# A nanobody against a family 2 glycosyltransferase

A methionine on one of the target's helices lies where the nanobody's CDR1 and CDR3 meet, its flexible, nonpolar side chain touched by both loops. The target is a glycosyltransferase family 2 protein from Lactobacillaceae, possibly just one domain of it.

Target sequence: MATSKLTIVVPAYNEEEVLTSSVQKLLAVEDQIAAQTVLGQRADILIVDEGSMDHTWDIIEKLHAMNSRVRGLRFSRNFGHQSALIAGMSEAVKTADMIVTIDADLQDDPDKIGDMVDAYADGADIVYGVRNNRETDSWFKRTPAQGYY

Starting nanobody: QVQLVESGGGLVQTGGSLRLSCAASGRTSRIYLVGWFRQAPGKEREFVSSITWRGGNTFYANSVKGRFTISRDNAKNTVYLQMNSLKAEDTAVYYCAALYPLTDNTPLRVFRAYWGQGTQVTVSS

Structure prediction before any mutation:
């Protein structure tokens, strides 16, 4: 029986300095999710190279060789961030039930992914913002009226 | 929660045209993106075209650019794929899919994919 699959889509443009550490962190997050949900048991990472001119693609190839859960898409040149996201999401949707997008520099807290997956597993339709830590989340409670009937 | 229903498939001669429809129902106002995908026997599923729900920005696979046009009818919550100049290699089951955001107003975005059932397109000589 096929289980639900999570794909993390990571657009990257000239990210040679951070990409390895960012992907290692995301893999660790997926491992934590796998301990708690079926979504994490088949989770992968799809890196979308936006047409980088540095060693970003070489790093993607190395990460894939080291871990088949890391996959890549490459543009021949930079067609813009939105195009990379759409391409990545269009590829991910072929096999994933849940898709998370996050930039390669991890300025957004990747540990929030676990909280969002937990909310999805509990049947939540919309999750507004997940705090970076429990002390600072003042916007977590906001919900749109039409999202709840 | 969104339901998608494809229609408009059929048998058509090379050089002919078909229009596929993907009717969305449920909580459609939040849809981010609708895409068309296709899968021929013995091949992997491939991207055909997509349109953003807001703004109507369109994207096409190179193999269909200039022949296929994606559009949305806002009043009917329906996405169309107009397929012209059809070729034998366009024969496939065509699926629509919608990406529905589970998060709002946050840089970290989480989406759920919803799929239609598929509609067969057969192009014969």
């Amino acid at each position: 029986m096929a289980t639900s699959k999570l794909t993390i889509v990571v657009p990257a443009y000239n990210e040679e300095e951070v990409l390895t550490s960012s992907v290692q962190k995301l893999l660790a997050v997926e491992d934590q999710i796998a301990a708690q949900t079926v979504l994490g048991q088949r989770a992968d990472i799809l890196i979308v190279d936006e047409g980088s001119m540095d060693h970003t693609w070489d790093i993607i190839e190395k990460l894939h060789a080291m871990n088949s859960r890391v996959r890549g898409l490459r543009f021949s040149r930079n067609f813009g961030h939105q195009s990379a996201l759409i391409a990545g999401m269009s590829e991910a949707v072929k096999t994933a039930d849940m898709i998370v997008t996050i930039d390669a520099d991890l300025q957004d807290d990747p540990d929030k992914i676990g909280d969002m997956v937990d909310a999805y597993a509990d049947g939540a339709d919309i999750v507004y913002g997940v705090r970076n830590n429990r002390e600072t989340d003042s916007w977590f409670k906001r919900t749109p009226a039409q999202g709840y009937y | 929660q969104v339901q998608l229903v494809e229609s408009g498939g059929g048998l058509v001669q090379t050089g002919g045209s078909l229009r596929l429809s993907c009717a969305a129902s449920g909580r459609t106002s939040r849809i981010y993106l609708v895409g068309w995908f296709r899968q021929a026997p013995g091949k992997e599923r491939e991207f055909v075209s997509s349109i953003t729900w807001r703004g109507g920005n369109t994207f096409y696979a190179n193999s269909v650019k200039g022949r296929f046009t994606i559009s949305r009818d806002n009043a009917k919550n329906t996405v169309y794929l107009q397929m012209n100049s059809l070729k034998a290699e366009d024969t496939a089951v065509y699926y629509c899919a919608a990406l529905y955001p589970l998060t709002d107003n946050t840089p970290l975005r989480v989406f759920r994919a919803y799929w239609g059932q598929g509609t067969q397109v057969t192009v014969s000589s």

Numbering runs sequentially along each chain, without an antibody numbering scheme. Every structure and binding outcome here comes from computation, and nothing has been measured.

The methionine is target M89, and binder Y32, L99 and F111 rest against it. The binder's framework and CDR2 cover neighboring helical residues, including target I86, S90 and V93. CDR3 runs alongside a target strand, making backbone hydrogen bonds to I99 and T101, while binder L108 nestles among target V100, I102, K112, I113 and M116.

Each variant is built on the baseline, the best design so far, and compared with it. Swaps carry forward only when their variant becomes the new baseline.

## T106->M

Here T106->M keeps predicted binding about steady. The threonine, in CDR3, has no lasting contact with the target, whereas the longer methionine reaches target Y128. The pose also moves, and binder F111 loses its packing against target T101. The gain and loss may offset each other, and the starting design remains the baseline.

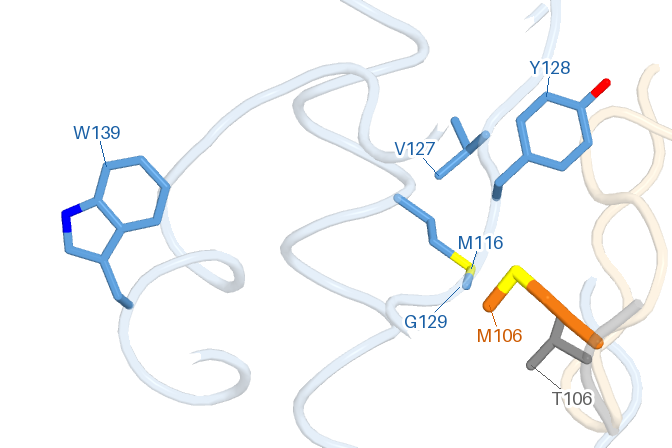
T106->M, with the old side chain in gray, the new one in orange and target residues, including V127, Y128 and W139, in blue. Dashes in these pictures mark polar contacts in a single prediction; the text goes by what most predictions agree on, which may be fewer bonds.

## N57->S and R109->M

With N57->S and R109->M, the predicted affinity of the binder for the target rises. In CDR2, N57 only grazes target Q82, and serine makes no regular contact. In CDR3, position 109 keeps its backbone hydrogen bond to target T101, which arginine and methionine can both supply.

These contacts do not explain the gain, and neither swap can be credited alone. Both enter the baseline.

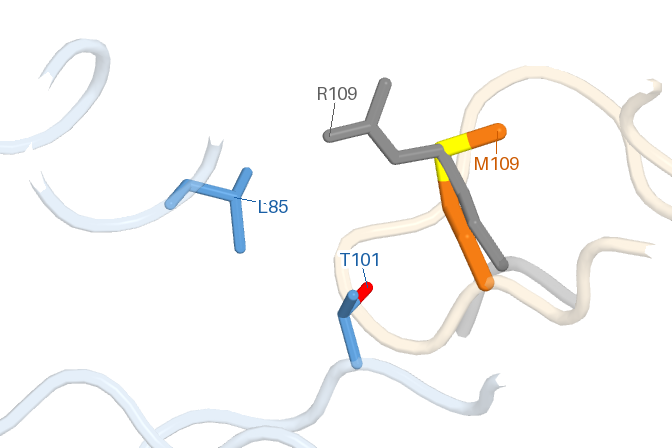
R109->M near target L85 and T101.

## L108->I

The L108->I variant shows enhanced target binding in the prediction. Before and after the swap, this CDR3 side chain sits against target I102, D108, I113 and M116, a mostly hydrophobic pocket between strand and helix.

Since the partners are the same, the benefit may lie in shape. Isoleucine branches closer to the backbone, which could fit the pocket more closely or favor an extended CDR3 conformation. I108 joins the baseline.

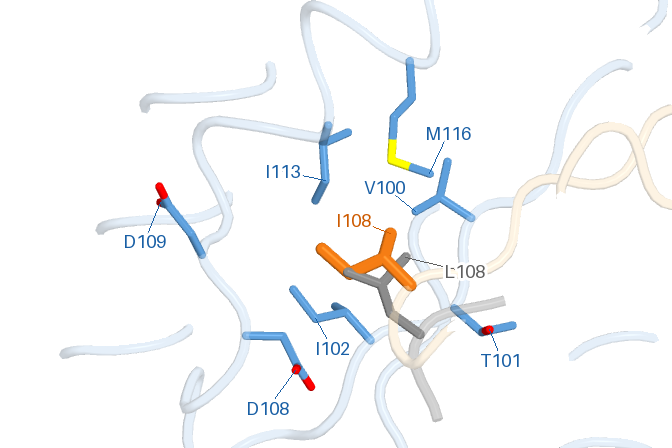
L108->I among target V100, I102, D108, I113 and M116.

## P107->T

Here P107->T leaves modelled binding about level. The CDR3 proline leans on target D108, and threonine replaces that packing with a hydrogen bond to the same residue. An aspartate is a natural partner for a hydroxyl, but water competes for both groups, so such a bond may bring little net gain. The baseline keeps P107.

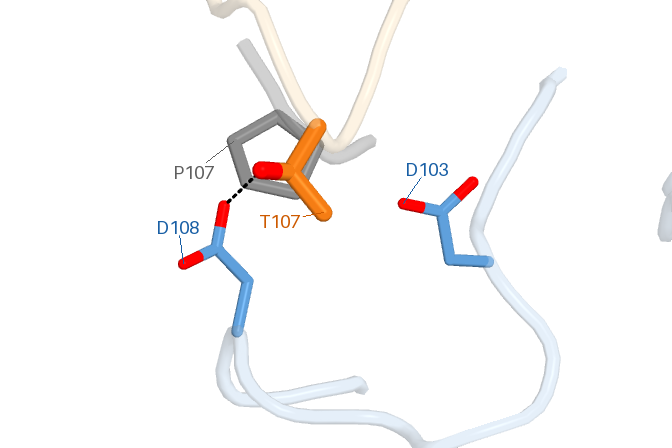
P107->T near target D103 and D108, with the old binder laid onto the new pose.

## M109->R

With M109->R, which restores the original arginine, predicted affinity stays roughly where it was. The backbone bond to target T101 persists, although the pose shifts and binder V110 loses contact with target Y120.

Position 109 appears to contribute mainly through its backbone. Methionine has no clear advantage in this background, but it stays in the baseline.

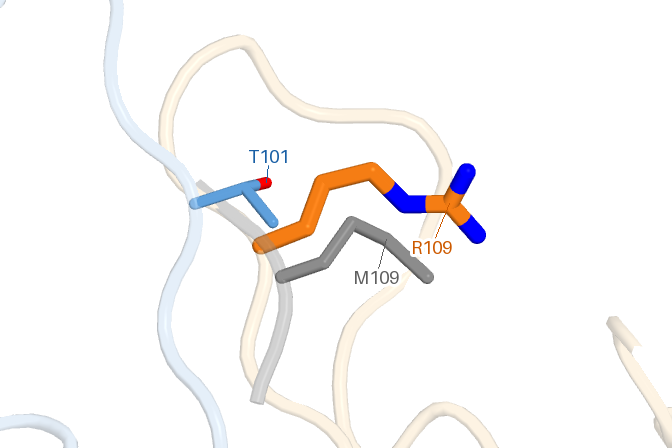
M109->R beside target T101.

## N105->L and I108->K

The variant with N105->L and I108->K has greatly diminished predicted binding. Both swaps are in CDR3. Leucine at 105 finds target W139, where asparagine had no stable partner. Lysine at 108, however, gives up the pocket that isoleucine filled and only brushes target T101. In the altered pose, binder L102, T103 and V110 lose their contacts with target Y120, while binder R112 comes to rest on it.

Burying a charge among nonpolar side chains is costly, so the lysine is the likelier cause, though the pairing prevents a firm assignment. Neither swap is kept.

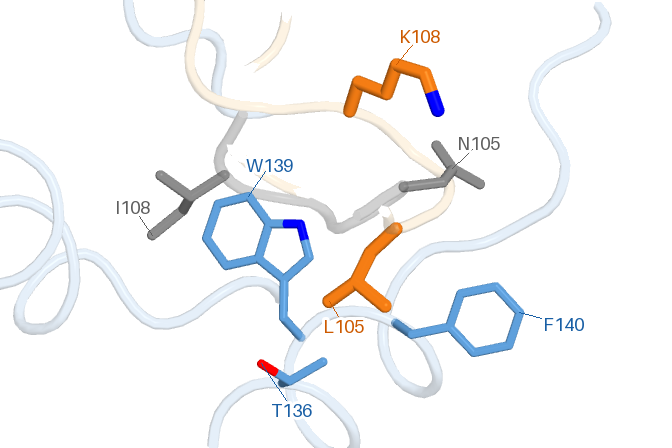
I108->K and N105->L with target T136, W139 and F140, the old binder laid onto the new pose.

## F59->I

Here F59->I holds computed binding near the baseline. The CDR2 phenylalanine lies on target I86, and isoleucine touches both I86 and A87. As the binder resettles, its S50 forms a hydrogen bond to target S90 and its T52 meets target I86, while its L33 and F37 lose their contacts with I86 and S90, respectively.

This helical face seems to accept more than one packing arrangement. F59 stays.

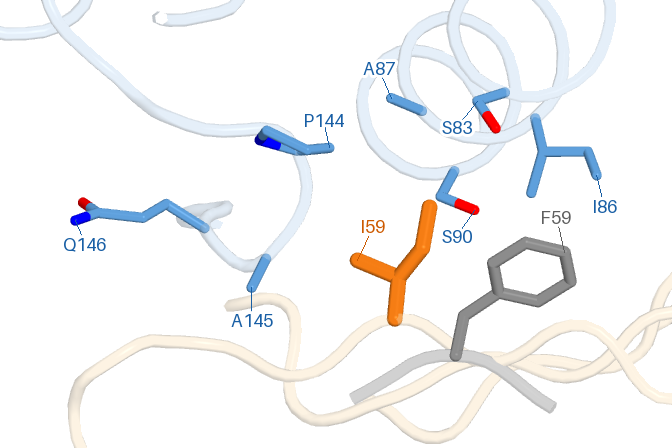
F59->I near target S83, I86, A87 and S90.

## F111->Y

With F111->Y, expected affinity is little changed. Either ring at this CDR3 position packs against target M89 and T101, and the backbone bond to target I99 holds. The pose moves, and binder V110 slips off target Y120. Tyrosine's hydroxyl gains no hydrogen bond to the target, which suggests that the shared ring does the useful work. The baseline keeps F111.

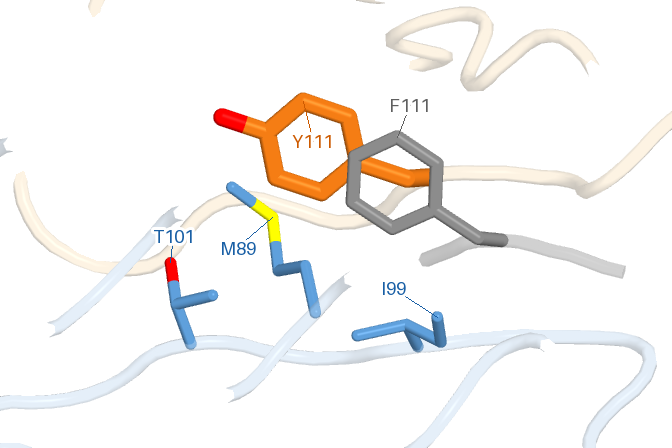
F111->Y beside target M89, I99 and T101.

## R30->D and N105->S

In the variant with R30->D and N105->S, predicted target binding is preserved. R30, in CDR1, rests on target V127, and the shorter, oppositely charged aspartate loses that contact as the pose shifts. Neither asparagine nor serine at CDR3 position 105 engages the target consistently. The R30 contact therefore looks dispensable, at least in this pairing. The baseline is unchanged.

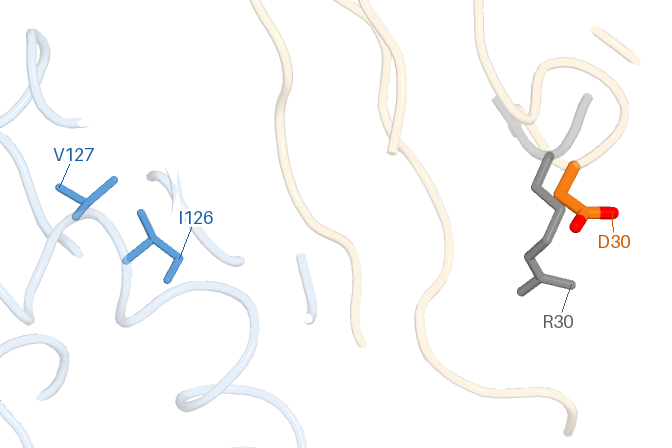
R30->D near target I126 and V127.

## S57->V

Here S57->V makes little difference to predicted binding. The pose shifts, but neither serine nor valine at this CDR2 position has a persistent target contact. A hydrophobic side chain generally needs a surface to cover before it can help, and valine finds none. S57 remains.

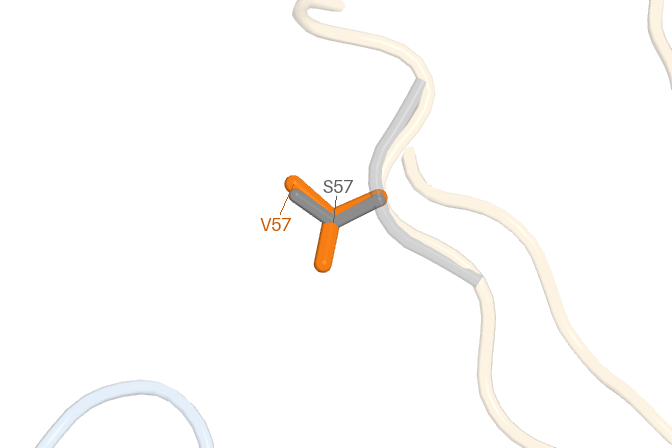
S57->V, with the old binder laid onto the new pose and no target residue close enough to draw.

## Y32->F and S57->P

With Y32->F and S57->P, modelled affinity stays about where it was. In CDR1, phenylalanine lies against target M89 just as tyrosine does. Methionine pairs well with aromatic rings, and the hydroxyl appears unnecessary for this contact. In CDR2, proline lightly touches target Q82, where serine had no partner. The pose adjusts, and neither swap is carried forward.

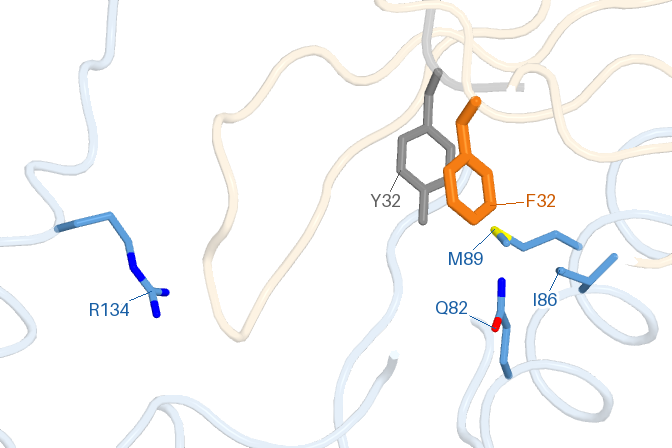
Y32->F near target Q82, I86 and M89.

## N105->Q

The N105->Q variant preserves target binding in the model. Glutamine extends the amide by one carbon, yet even in a shifted pose it finds no steadier partner than asparagine does. Together with the earlier serine, this suggests that the target is fairly indifferent to which uncharged polar residue occupies this CDR3 position. N105 stays.

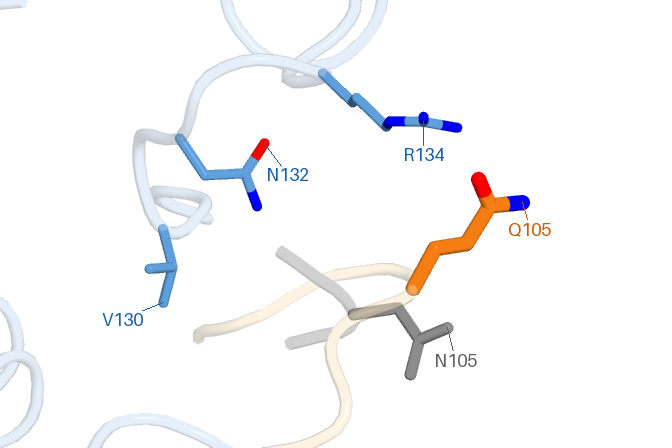
N105->Q near target V130, N132 and R134.

## D104->T and I108->Y

Here D104->T and I108->Y sharply lower predicted binding. Binder D104 hydrogen-bonds to the backbone of target G129, whereas threonine pairs backbone to backbone with V127 and G129. Tyrosine at 108 still touches target D108 and M116 but loses I102 and I113. It lies instead against target D109 and K112, with a hydrogen bond to the D109 backbone.

The rest of CDR3 rearranges too. Binder L102, T103 and V110 all leave target Y120. Binder L102 gains a backbone bond to target V127, while binder M109 and R112 settle against target T101 and Y120, respectively.

The ring may be too bulky for the pocket, and the new hydrogen bonds apparently fail to compensate. This echoes the lysine variant, although D104->T could share the blame. Both swaps are dropped.

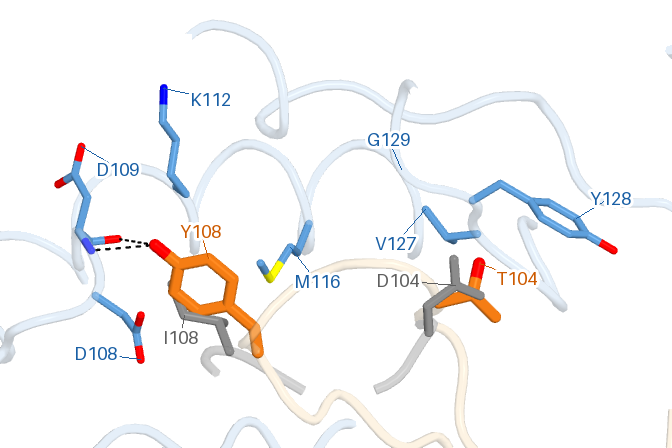
I108->Y and D104->T with target D108, D109, K112, M116, V127 and G129, the old binder laid onto the new pose.

## P101->Q

With P101->Q, predicted affinity rises. Neither residue at this CDR3 position makes a sustained target contact, so direct contacts do not explain the result. Proline restricts the backbone and the pose changes when it goes, so one possibility is that glutamine lets the loop settle more comfortably. Q101 enters the baseline.

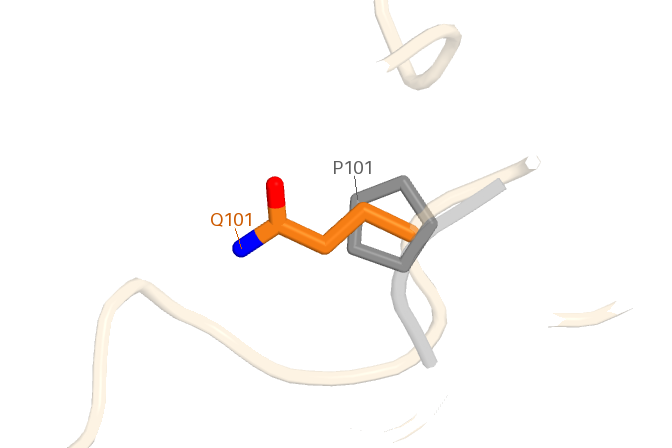
P101->Q, with no target residue near enough to be drawn.

## S50->V and F111->W

The variant with S50->V and F111->W keeps computed target binding about the same. In CDR2, serine and valine alike only skim target I86 and S90. In CDR3, tryptophan retains the packing that F111 now has against target M89, I99 and T101, along with the backbone bond to I99, and adds a hydrogen bond to T101.

Binder L99 loses contact with target I99 as the pose shifts. The site evidently has room for a larger ring, but the pair brings no net gain and is not kept.

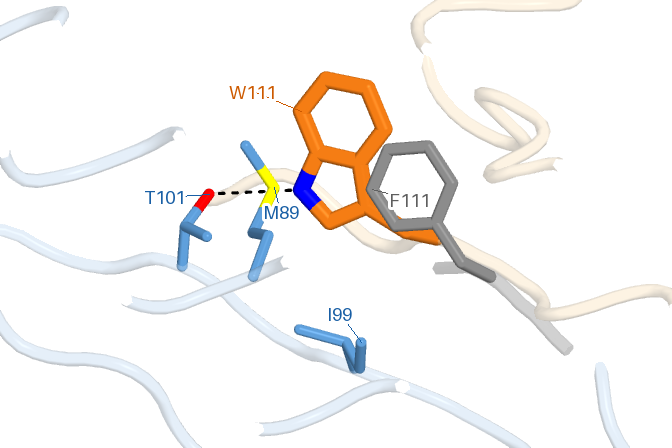
F111->W beside target M89, I99 and T101.

## L102->F

Here L102->F keeps predicted binding steady. The CDR3 leucine packs against target Y120 and also hydrogen-bonds to it through the backbone. Phenylalanine keeps the packing but loses the bond. Contact between the two rings may make up the difference, or the bond may matter little. L102 remains.

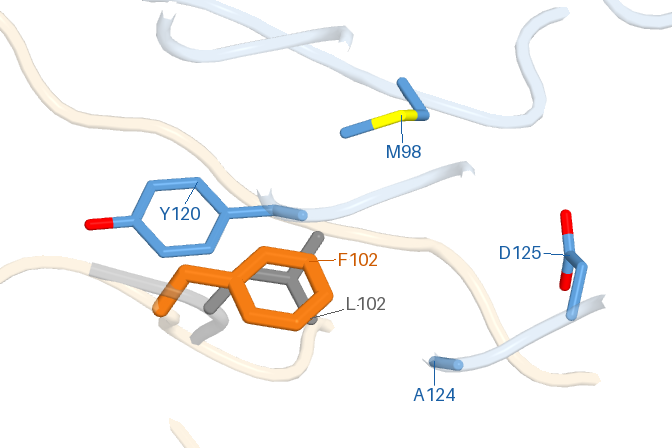
L102->F near target M98, Y120, A124 and D125.

## F111->K

With F111->K, predicted affinity falls. Lysine keeps the backbone bond to target I99 and still touches M89, but it loses phenylalanine's packing against target I99 and T101.

Tyrosine and tryptophan are both tolerated here, so the site seems to favor a broad ring that spans helix and strand. A narrow, charged side chain covers less of that surface, and the backbone bond alone does not appear to be enough. The baseline keeps F111.

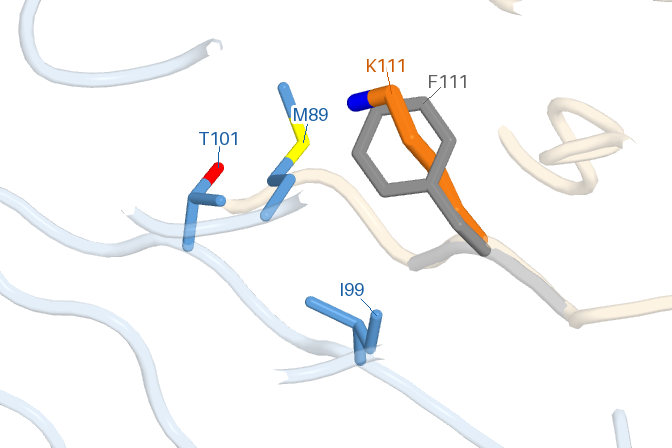
F111->K beside target M89, I99 and T101.

## S57->W

The S57->W variant leaves expected target binding essentially preserved. Tryptophan is large enough to reach from CDR2 to target Q82, which serine does not engage, and binder S50 gains a hydrogen bond to target S90. These additions bring no clear benefit, perhaps because covering a polar glutamine at the edge of the site is worth little. S57 stays.

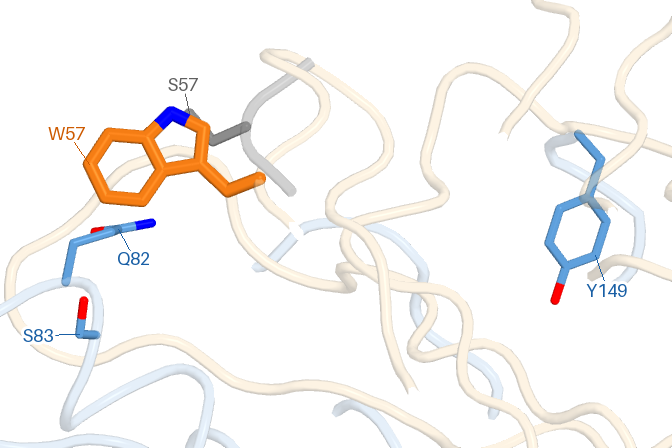
S57->W near target Q82, S83 and Y149.

## The resulting design

The best design carries N57->S, P101->Q, L108->I and R109->M. It is predicted to bind far better than the starting nanobody, and its interface is modelled with confidence.

Final nanobody: QVQLVESGGGLVQTGGSLRLSCAASGRTSRIYLVGWFRQAPGKEREFVSSITWRGGSTFYANSVKGRFTISRDNAKNTVYLQMNSLKAEDTAVYYCAALYQLTDNTPIMVFRAYWGQGTQVTVSS

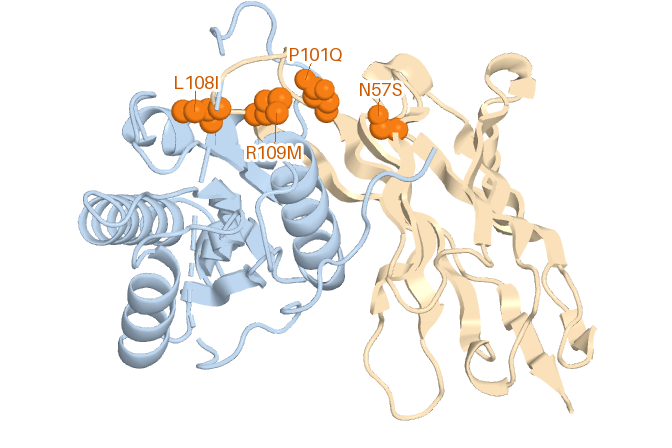
The whole final complex, with the target in pale blue, the binder in pale orange and the side chains that differ from the start as orange spheres.

## What this target wants from a binder

The predictions favor a CDR3 that lies along the target strand, with binder positions 109, 111 and 113 making backbone hydrogen bonds to target T101, I99 and D97. Hydrophobic side chains flank this pairing. At binder 108, isoleucine does best among the residues tried, filling the pocket of target I102, I113 and M116. Binder 111 favors an aromatic ring over target M89, I99 and T101, and phenylalanine is sufficient. Binder L99 and V110 add nonpolar packing, though neither is varied here.

Around this core, the predictions accept tyrosine or phenylalanine at binder 32 against target M89, phenylalanine or isoleucine at 59 against target I86, and leucine or phenylalanine at 102 against target Y120. Framework residues F37, F47 and W115, also unvaried, cover the helix around target S90 and V93. Glutamine is favored over proline at binder 101, despite making no steady contact. Binder 57 and 109 tolerate quite different side chains, and 105 accepts the polar ones tried.

The predictions argue against lysine at binder 111 and, with the caution that each came with a second swap, against lysine or tyrosine at 108. Extra contacts at the rim bring no clear gain, so the models favor keeping the hydrophobic core well fitted ahead of reaching for new partners.